# Nanobody recognition of an LPD11 domain-containing protein

The target was a bacterial LPD11 domain-containing protein.

Target sequence: MLTKKQNIELGRFALDIESHDEQFKYMLLNRLQTDCKYYLGYGNGNERRLWGETVEMHIEYMYIIYDSLKIKPEWLTEQQIKVYSDLMLQIKNDKNF

Starting nanobody, numbered sequentially like the target: EVQLVESGGGLVQAGESLRLSCAASGSISRFPYIGWYRQPPGKQREGVAAIFRLGNTNYAESVKGRFAISKANAKNTVYLQMNSLRPEDTAVYYCKVLHDSDFYWGQGTQVTVSS

The two are predicted to dock like this:
Amino acid sequence: MLTKKQNIELGRFALDIESHDEQFKYMLLNRLQTDCKYYLGYGNGNERRLWGETVEMHIEYMYIIYDSLKIKPEWLTEQQIKVYSDLMLQIKNDKNF
Amino acid sequence: EVQLVESGGGLVQAGESLRLSCAASGSISRFPYIGWYRQPPGKQREGVAAIFRLGNTNYAESVKGRFAISKANAKNTVYLQMNSLRPEDTAVYYCKVLHDSDFYWGQGTQVTVSS
Repeated sequence: MLTKKQNIELGRFALDIESHDEQFKYMLLNRLQTDCKYYLGYGNGNERRLWGETVEMHIEYMYIIYDSLKIKPEWLTEQQIKVYSDLMLQIKNDKNF
Repeated sequence: EVQLVESGGGLVQAGESLRLSCAASGSISRFPYIGWYRQPPGKQREGVAAIFRLGNTNYAESVKGRFAISKANAKNTVYLQMNSLRPEDTAVYYCKVLHDSDFYWGQGTQVTVSS
């Protein structure tokens, strides 16, 4: 569950997504994907490196940015984001139990 | 392109409840952002509640604990349950979605809460 501050930040980002140029969106999305790979690999479930601060926020940011891109990147599909989300949330939930 | 239609508004007494609906013309399951907004008489439109793709929710402080946003993906509909209504909740309520780099708005539904 996201904190109140995290929910406010996420909502503001979604409302302001039109103010970001396409190059910024591609660069951030690439960073977000790289952080997912780290979290699932060498990062061993460490949320500290995630740009989105928590798994939940990180994935929500990815979906917001991905949806807002008029031309989707060739290096990331929506299905891949779902795979990241499922795996990362599973690891996080396992650590909490 | 998404068309949104709000319904469920009306005149109620303070303390009563209403449930607003926002019916979308297409699938809502992939929308990364869906929000309810309101415009009180003579004031600017303000955010009320939001629901994100993973089901996380956000509320304006003035409605937290009284309002609940939810969605039914199978019905392509977003809801706003409004409990313990107050006269200051009187406004035209709108739903708003982000889809394919654009925001879409409904036409609004009037909620009037008498004291």

All structures were computed, and the effects on binding are predictions drawn from them that no experiment has tested.

## The surface around target L15

The first trial made F103Y in the binder's CDR3, a mutation predicted to be very helpful. Phenylalanine had rested against target E18. Tyrosine kept that contact, reached L15 and formed a hydrogen bond to the L15 backbone, so the added hydroxyl plausibly anchored a ring that already fitted. Elsewhere, binder S101 met target K70 and an unfavorable approach between binder D102 and target E18 disappeared, although binder T57 lost its hydrogen bond to target N7. This design became the reference, the best so far and the basis for further mutations.

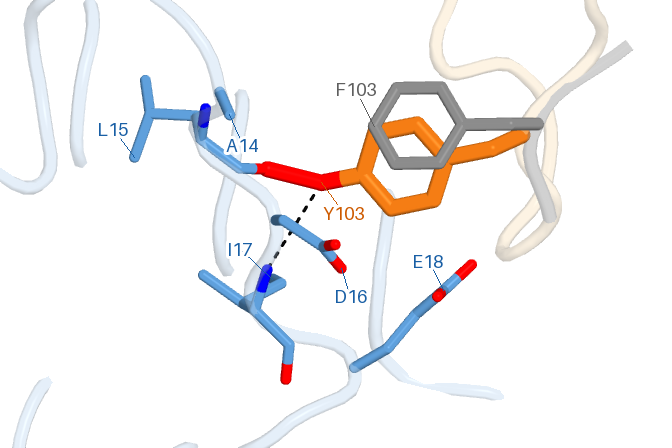
F103Y near target L15 and E18, with the old side chain in gray, the new one in orange and target residues in blue. Each close-up shows one of several predicted models, with close polar atoms joined by dashes; the description keeps to bonds found in a majority of the models.

R53L/L54S/Y103F was predicted to be very harmful. In the reference, CDR2 residue R53 lay against target Y63 and formed a salt bridge with E78, while its neighbor L54 covered target I59 and E60. The variant could not be placed reliably on the target. It had given up a positive charge, a nonpolar side chain and the new hydroxyl together, so their separate costs were unknown.

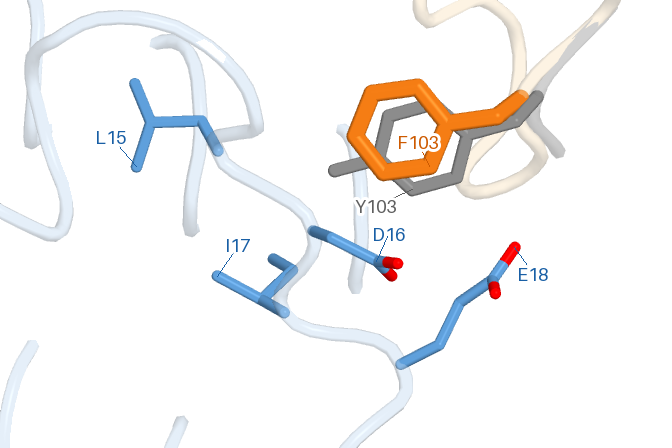
Y103F laid onto the earlier design's pose, beside target L15 to E18.

The prediction for Y33R/Y103V was also very harmful. Binder Y33, in CDR1, had touched target F13, L15 and I64 and hydrogen-bonded to the F13 backbone. No dependable binding arrangement emerged for the variant. Arginine may have been awkward among these nonpolar residues, and valine at 103 lacked tyrosine's reach and hydroxyl, but the trial did not separate the two effects.

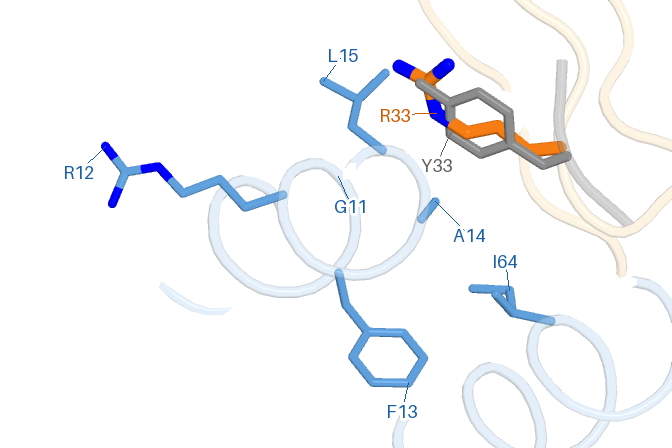
Y33R among target F13, A14, L15 and I64.

Y33E, tried alone, was predicted to be harmless, leaving the design about level with the reference. Glutamate touched only target I64 and lost the backbone hydrogen bond. New CDR2 contacts may have compensated: binder F52 met target F13, binder L54 met Y63, and binder N56 met E56. The ring at 33 thus appeared dispensable, but with no gain the reference kept it.

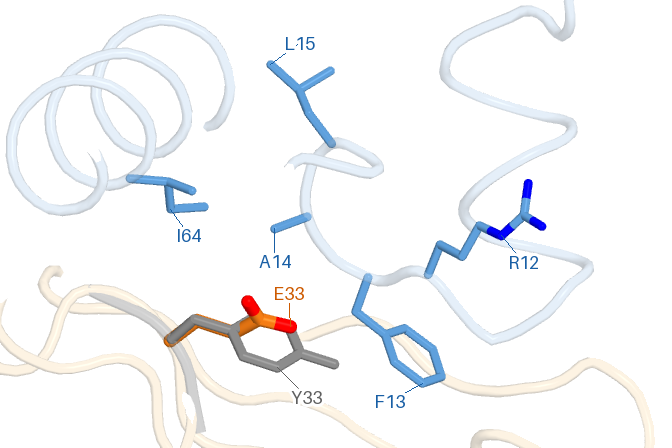
Y33E with target F13, L15 and I64.

## CDR2 against target E60

In the next trial, F52R was predicted to be very harmful. Binder F52 sat between two target helices, touching G11 on one side and M57, E60 and I64 on the other. With arginine, the complex had no well-defined structure. Although E60 might seem an inviting partner for a positive charge, the position probably needed a nonpolar surface more than a long, charged side chain.

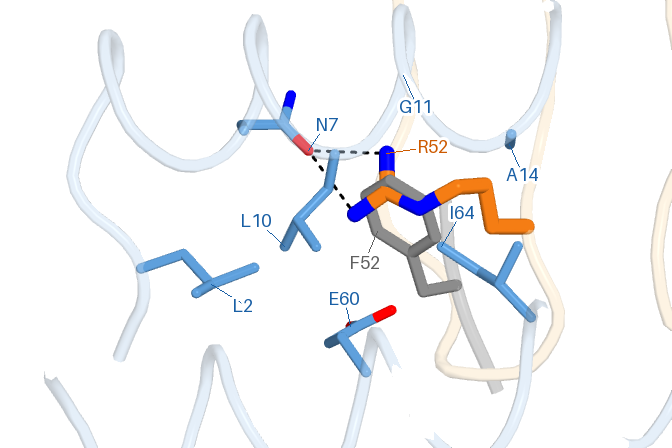
F52R near target L10, G11, E60 and I64.

R30K/F52W was likewise predicted to be very harmful, and the binder's placement again became uncertain. R30, in CDR1, had formed a salt bridge with target E78. Lysine preserved the charge but changed its reach and hydrogen-bonding geometry, while tryptophan brought a larger ring to the space between the helices. Either change could have been responsible.

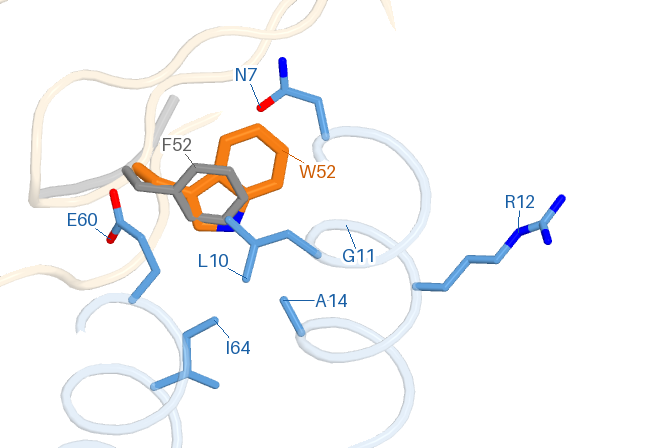
F52W beside target G11, A14, E60 and I64.

The single mutation L54F proved very harmful in the prediction. Leucine had lain against target I59 and E60, with its backbone hydrogen-bonded to E60. The phenylalanine variant yielded no trustworthy complex. Since both side chains are hydrophobic, the likely difficulty was shape: a broad, rigid ring may not have fitted while the backbone stayed close to E60.

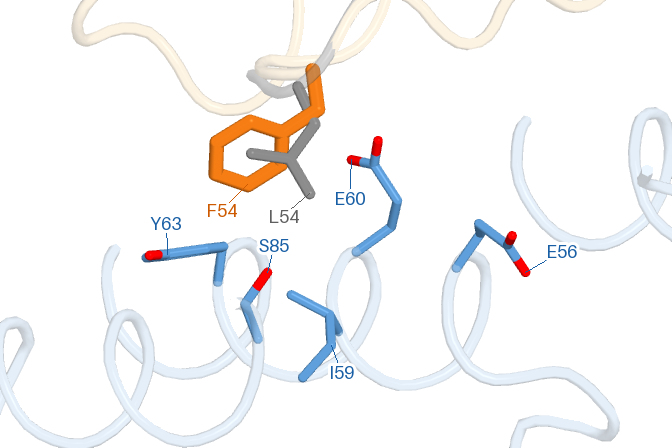
L54F near target E56, I59, E60 and Y63.

## From target D67 to the middle of the site

S101G, in CDR3, was predicted to be harmful. Serine had hydrogen-bonded to target D67 and touched S68 and K70. Glycine retained the bond between the two backbones but lost the rest, and its flexibility may have loosened the loop. A new salt bridge from binder D102 to target K70, and a contact between binder Y37 and target L15, did not make up the difference.

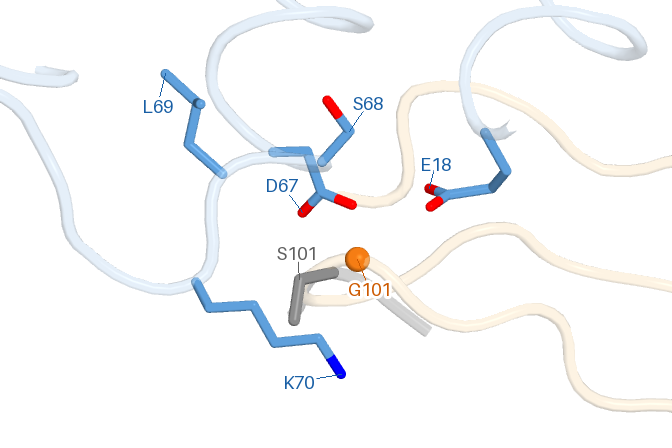
S101G alongside target D67, S68 and K70.

Back in CDR2, F52L on its own was predicted to be very harmful. Leucine remained against target E60 and reached L10, but lost the ring's contacts with G11, M57 and I64. In this setting, the smaller side chain seemed to leave the space between the helices underfilled. F52 stayed in the reference.

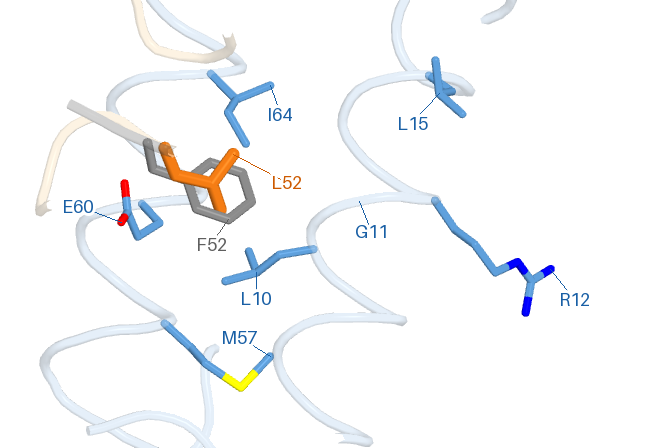
F52L with target L10, G11, M57, E60 and I64.

A helpful effect was predicted for Y33V. Valine kept only the contact with target I64, giving up tyrosine's contacts with F13 and L15 and its hydrogen bond. The contacts alone did not explain the gain. One reading, consistent with the tolerance of glutamate, is that the ring was unnecessary and a compact nonpolar group suited I64 better than a charged one. V33 joined Y103 in the reference.

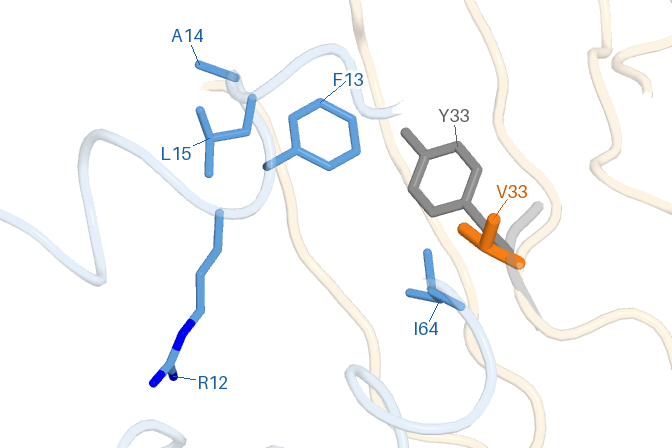
Y33V near target F13, A14, L15 and I64.

G55P/D100E/Y103R was predicted to be very harmful. In CDR2, the backbone of G55 had hydrogen-bonded to target E60; proline, which has no amide hydrogen, only grazed that residue. Binder E100 preserved the backbone bond to target D67, and R103 bonded to the L15 backbone but lost tyrosine's contact with E18. The whole binder shifted, gaining contacts with target L10, E56 and E78 while its F52 and N56 left target M57 and its L98 left I64. Proline was a reasonable suspect, though no trial isolated it.

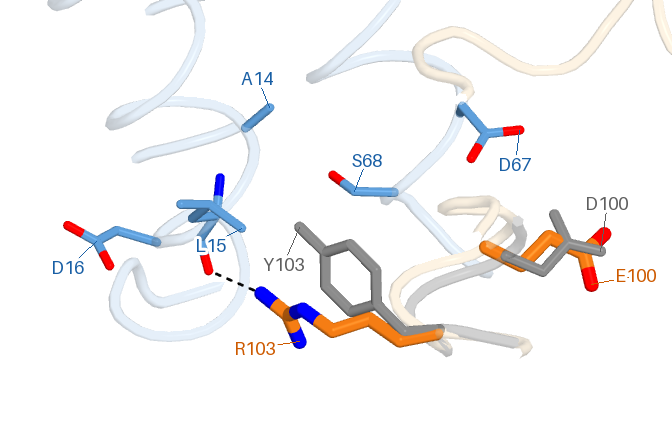
Y103R and D100E near target L15 and D67, with the old binder laid onto the new pose.

## CDR2 and its neighbors across the target helices

Even the conservative L54I was predicted to be harmful. Isoleucine kept leucine's interactions with target I59 and E60 and added contacts with E56 and Y63. However, binder F52 lost target M57, and binder L98 lost S68. Branching closer to the backbone may have nudged the loop, so that a wider local contact came with a poorer overall fit.

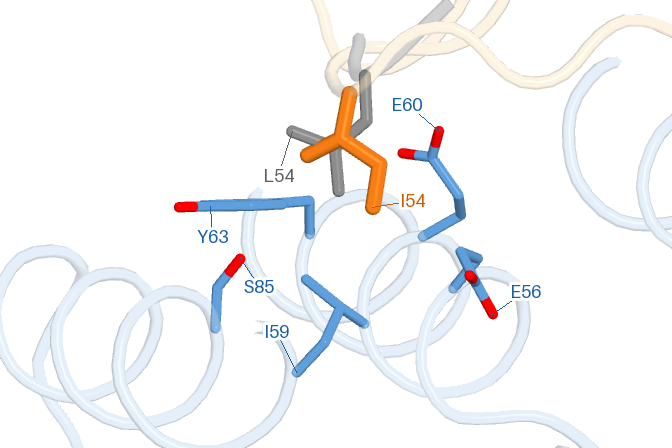
L54I against target E56, I59, E60 and Y63.

A50V, at the start of CDR2, was predicted to be harmless, with no appreciable change. Neither alanine nor valine made a lasting contact with the target, so the extra bulk apparently found room but no partner. The reference kept alanine.

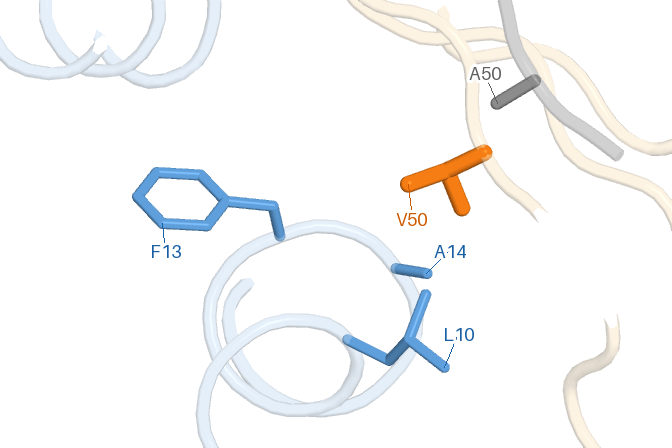
A50V near target L10, F13 and A14.

The combination F31M/F52L/N58F was predicted to be helpful. Binder position 31, in CDR1, had no stable target contact before or after. N58 had none in the reference either, but F58 settled against target N7, L10 and G11, where the absence of a glycine side chain could leave room for a ring. L52 lost target M57, kept E60 and I64, and gained L10 and A14. Binder L54 also reached target E56, while binder L98 and S101 lost I64 and S68, respectively.

Leucine at 52 had been very harmful in the earlier prediction, so its surroundings evidently mattered. The new ring at 58 may have complemented it, but M31 and V33 also distinguished this design from that one, and no single mutation could take the credit. All three mutations entered the reference.

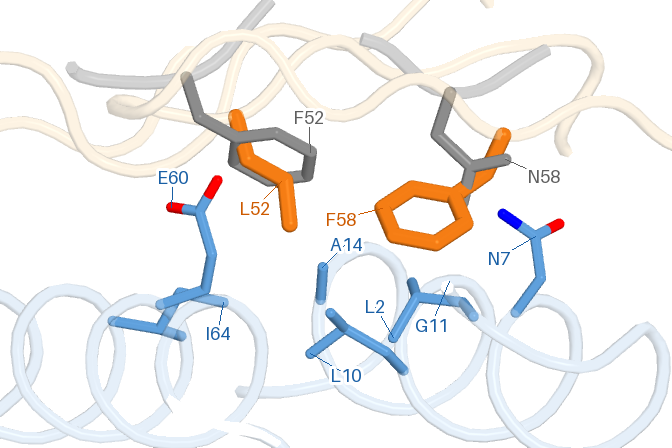
F52L and N58F with target N7, L10, G11, A14, E60 and I64.

P32I/D100R was predicted to be very harmful. P32, in CDR1, had nestled against target Y63, I64 and D67, and the backbone of binder D100 had bonded to D67. Arginine offered a charge complementary to D67, yet the variant found no convincing position on the target. Loss of proline's compact, constrained shape might explain this, as might the longer side chain at 100.

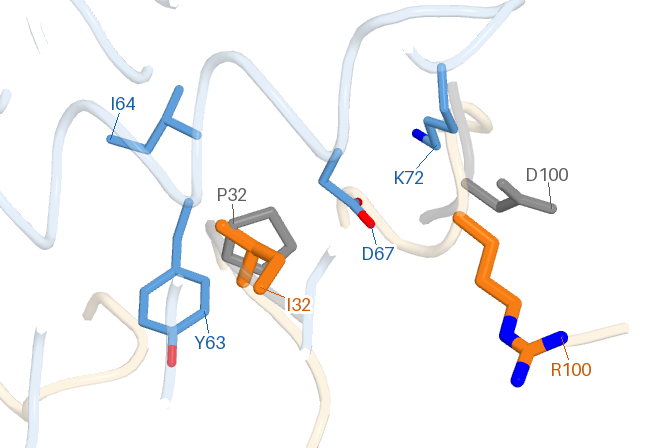
P32I and D100R near target Y63, I64, D67 and K72.

For G35D/L54N, the predicted effect was again very harmful, and the complex could not be modeled with confidence. Binder G35, in CDR1, had only brushed target L15, and aspartate introduced bulk and charge near that nonpolar residue. Asparagine at 54 replaced the hydrophobic surface that had met target E56, I59 and E60. Both were plausible liabilities.

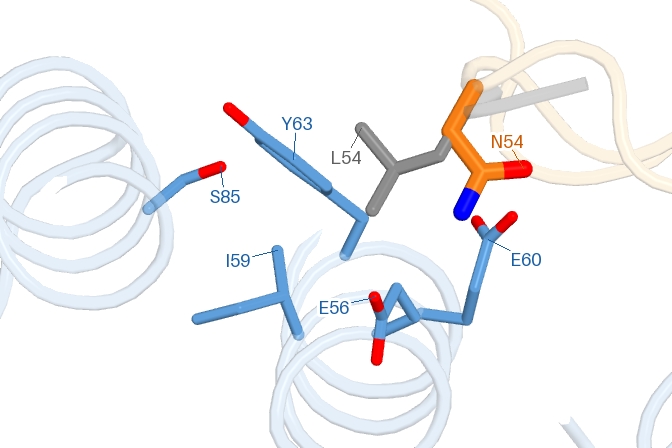
L54N laid onto the earlier design's pose, near target E56, I59 and E60.

N56S/F58Y, both in CDR2, was predicted to be helpful. Serine preserved asparagine's hydrogen bond to target E60 and added one from its backbone, perhaps because the shorter side chain let the loop come closer. The ring at 58 kept target G11 but moved from N7 and L10 to I8, R12 and L15. No hydrogen bond was evident for its new hydroxyl, and the gain could not be divided between the mutations. Both were kept.

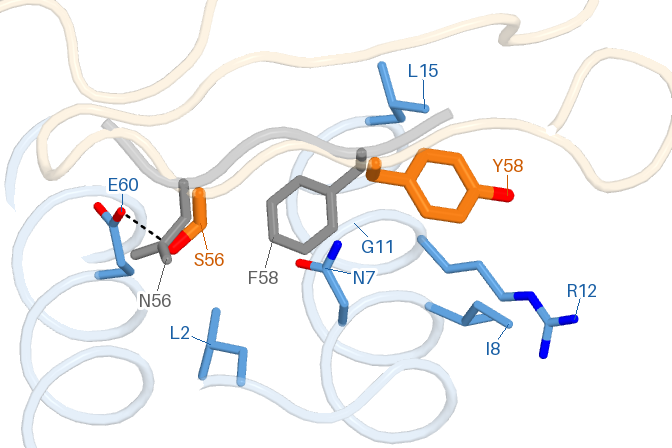
F58Y and N56S with target N7, I8, G11, R12, L15 and E60.

## What the target wants from a binder

That last reference was the best design overall. It carried F31M/Y33V/F52L/N56S/N58Y/F103Y, had a confidently modeled interface and was predicted to bind far better than the starting nanobody.

Final sequence: EVQLVESGGGLVQAGESLRLSCAASGSISRMPVIGWYRQPPGKQREGVAAILRLGSTYYAESVKGRFAISKANAKNTVYLQMNSLRPEDTAVYYCKVLHDSDYYWGQGTQVTVSS

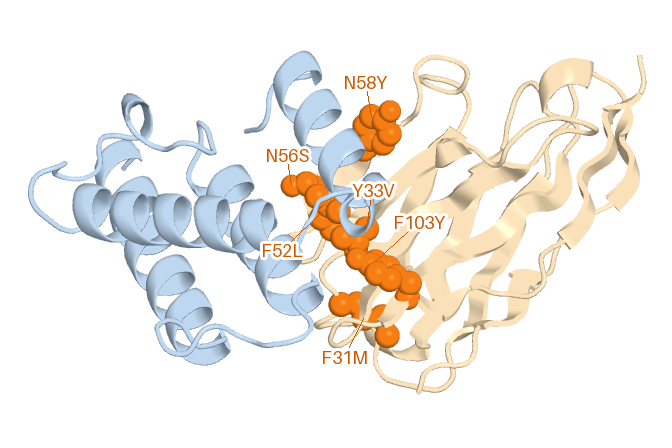
The final complex, with the target in pale blue, the binder in pale orange and side chains that differ from the start as orange spheres.

The predictions favored a closely fitted nonpolar center. Binder P32 met target Y63, I64 and D67, a compact V33 met A14 and I64, and leucine at 54 covered I59. Position 52 favored a hydrophobic residue matched to its neighbors: phenylalanine in the earlier setting, with leucine succeeding in designs that also had a ring at 58 over target G11. Tyrosine was preferred to phenylalanine at 103, where it finally lay against target I17 and E18, while framework Y37 bonded to the L15 backbone.

Around this center, the favored design answered the target's acidic residues. Binder R30 and R53 formed salt bridges with E78, and binder K96 with E18. The CDR2 backbone and the small polar S56 hydrogen-bonded to target E60, while the backbone at binder D100 and S101 held target D67.

The predictions argued against arginine at 52, leucine there without accompanying changes, phenylalanine or isoleucine at 54, and glycine at 101. Tryptophan at 52, polar residues at 54, proline at 55 and replacements of P32 or G35 also warrant caution, although they were tried only in combinations. Extra bulk at 50 offered no predicted benefit.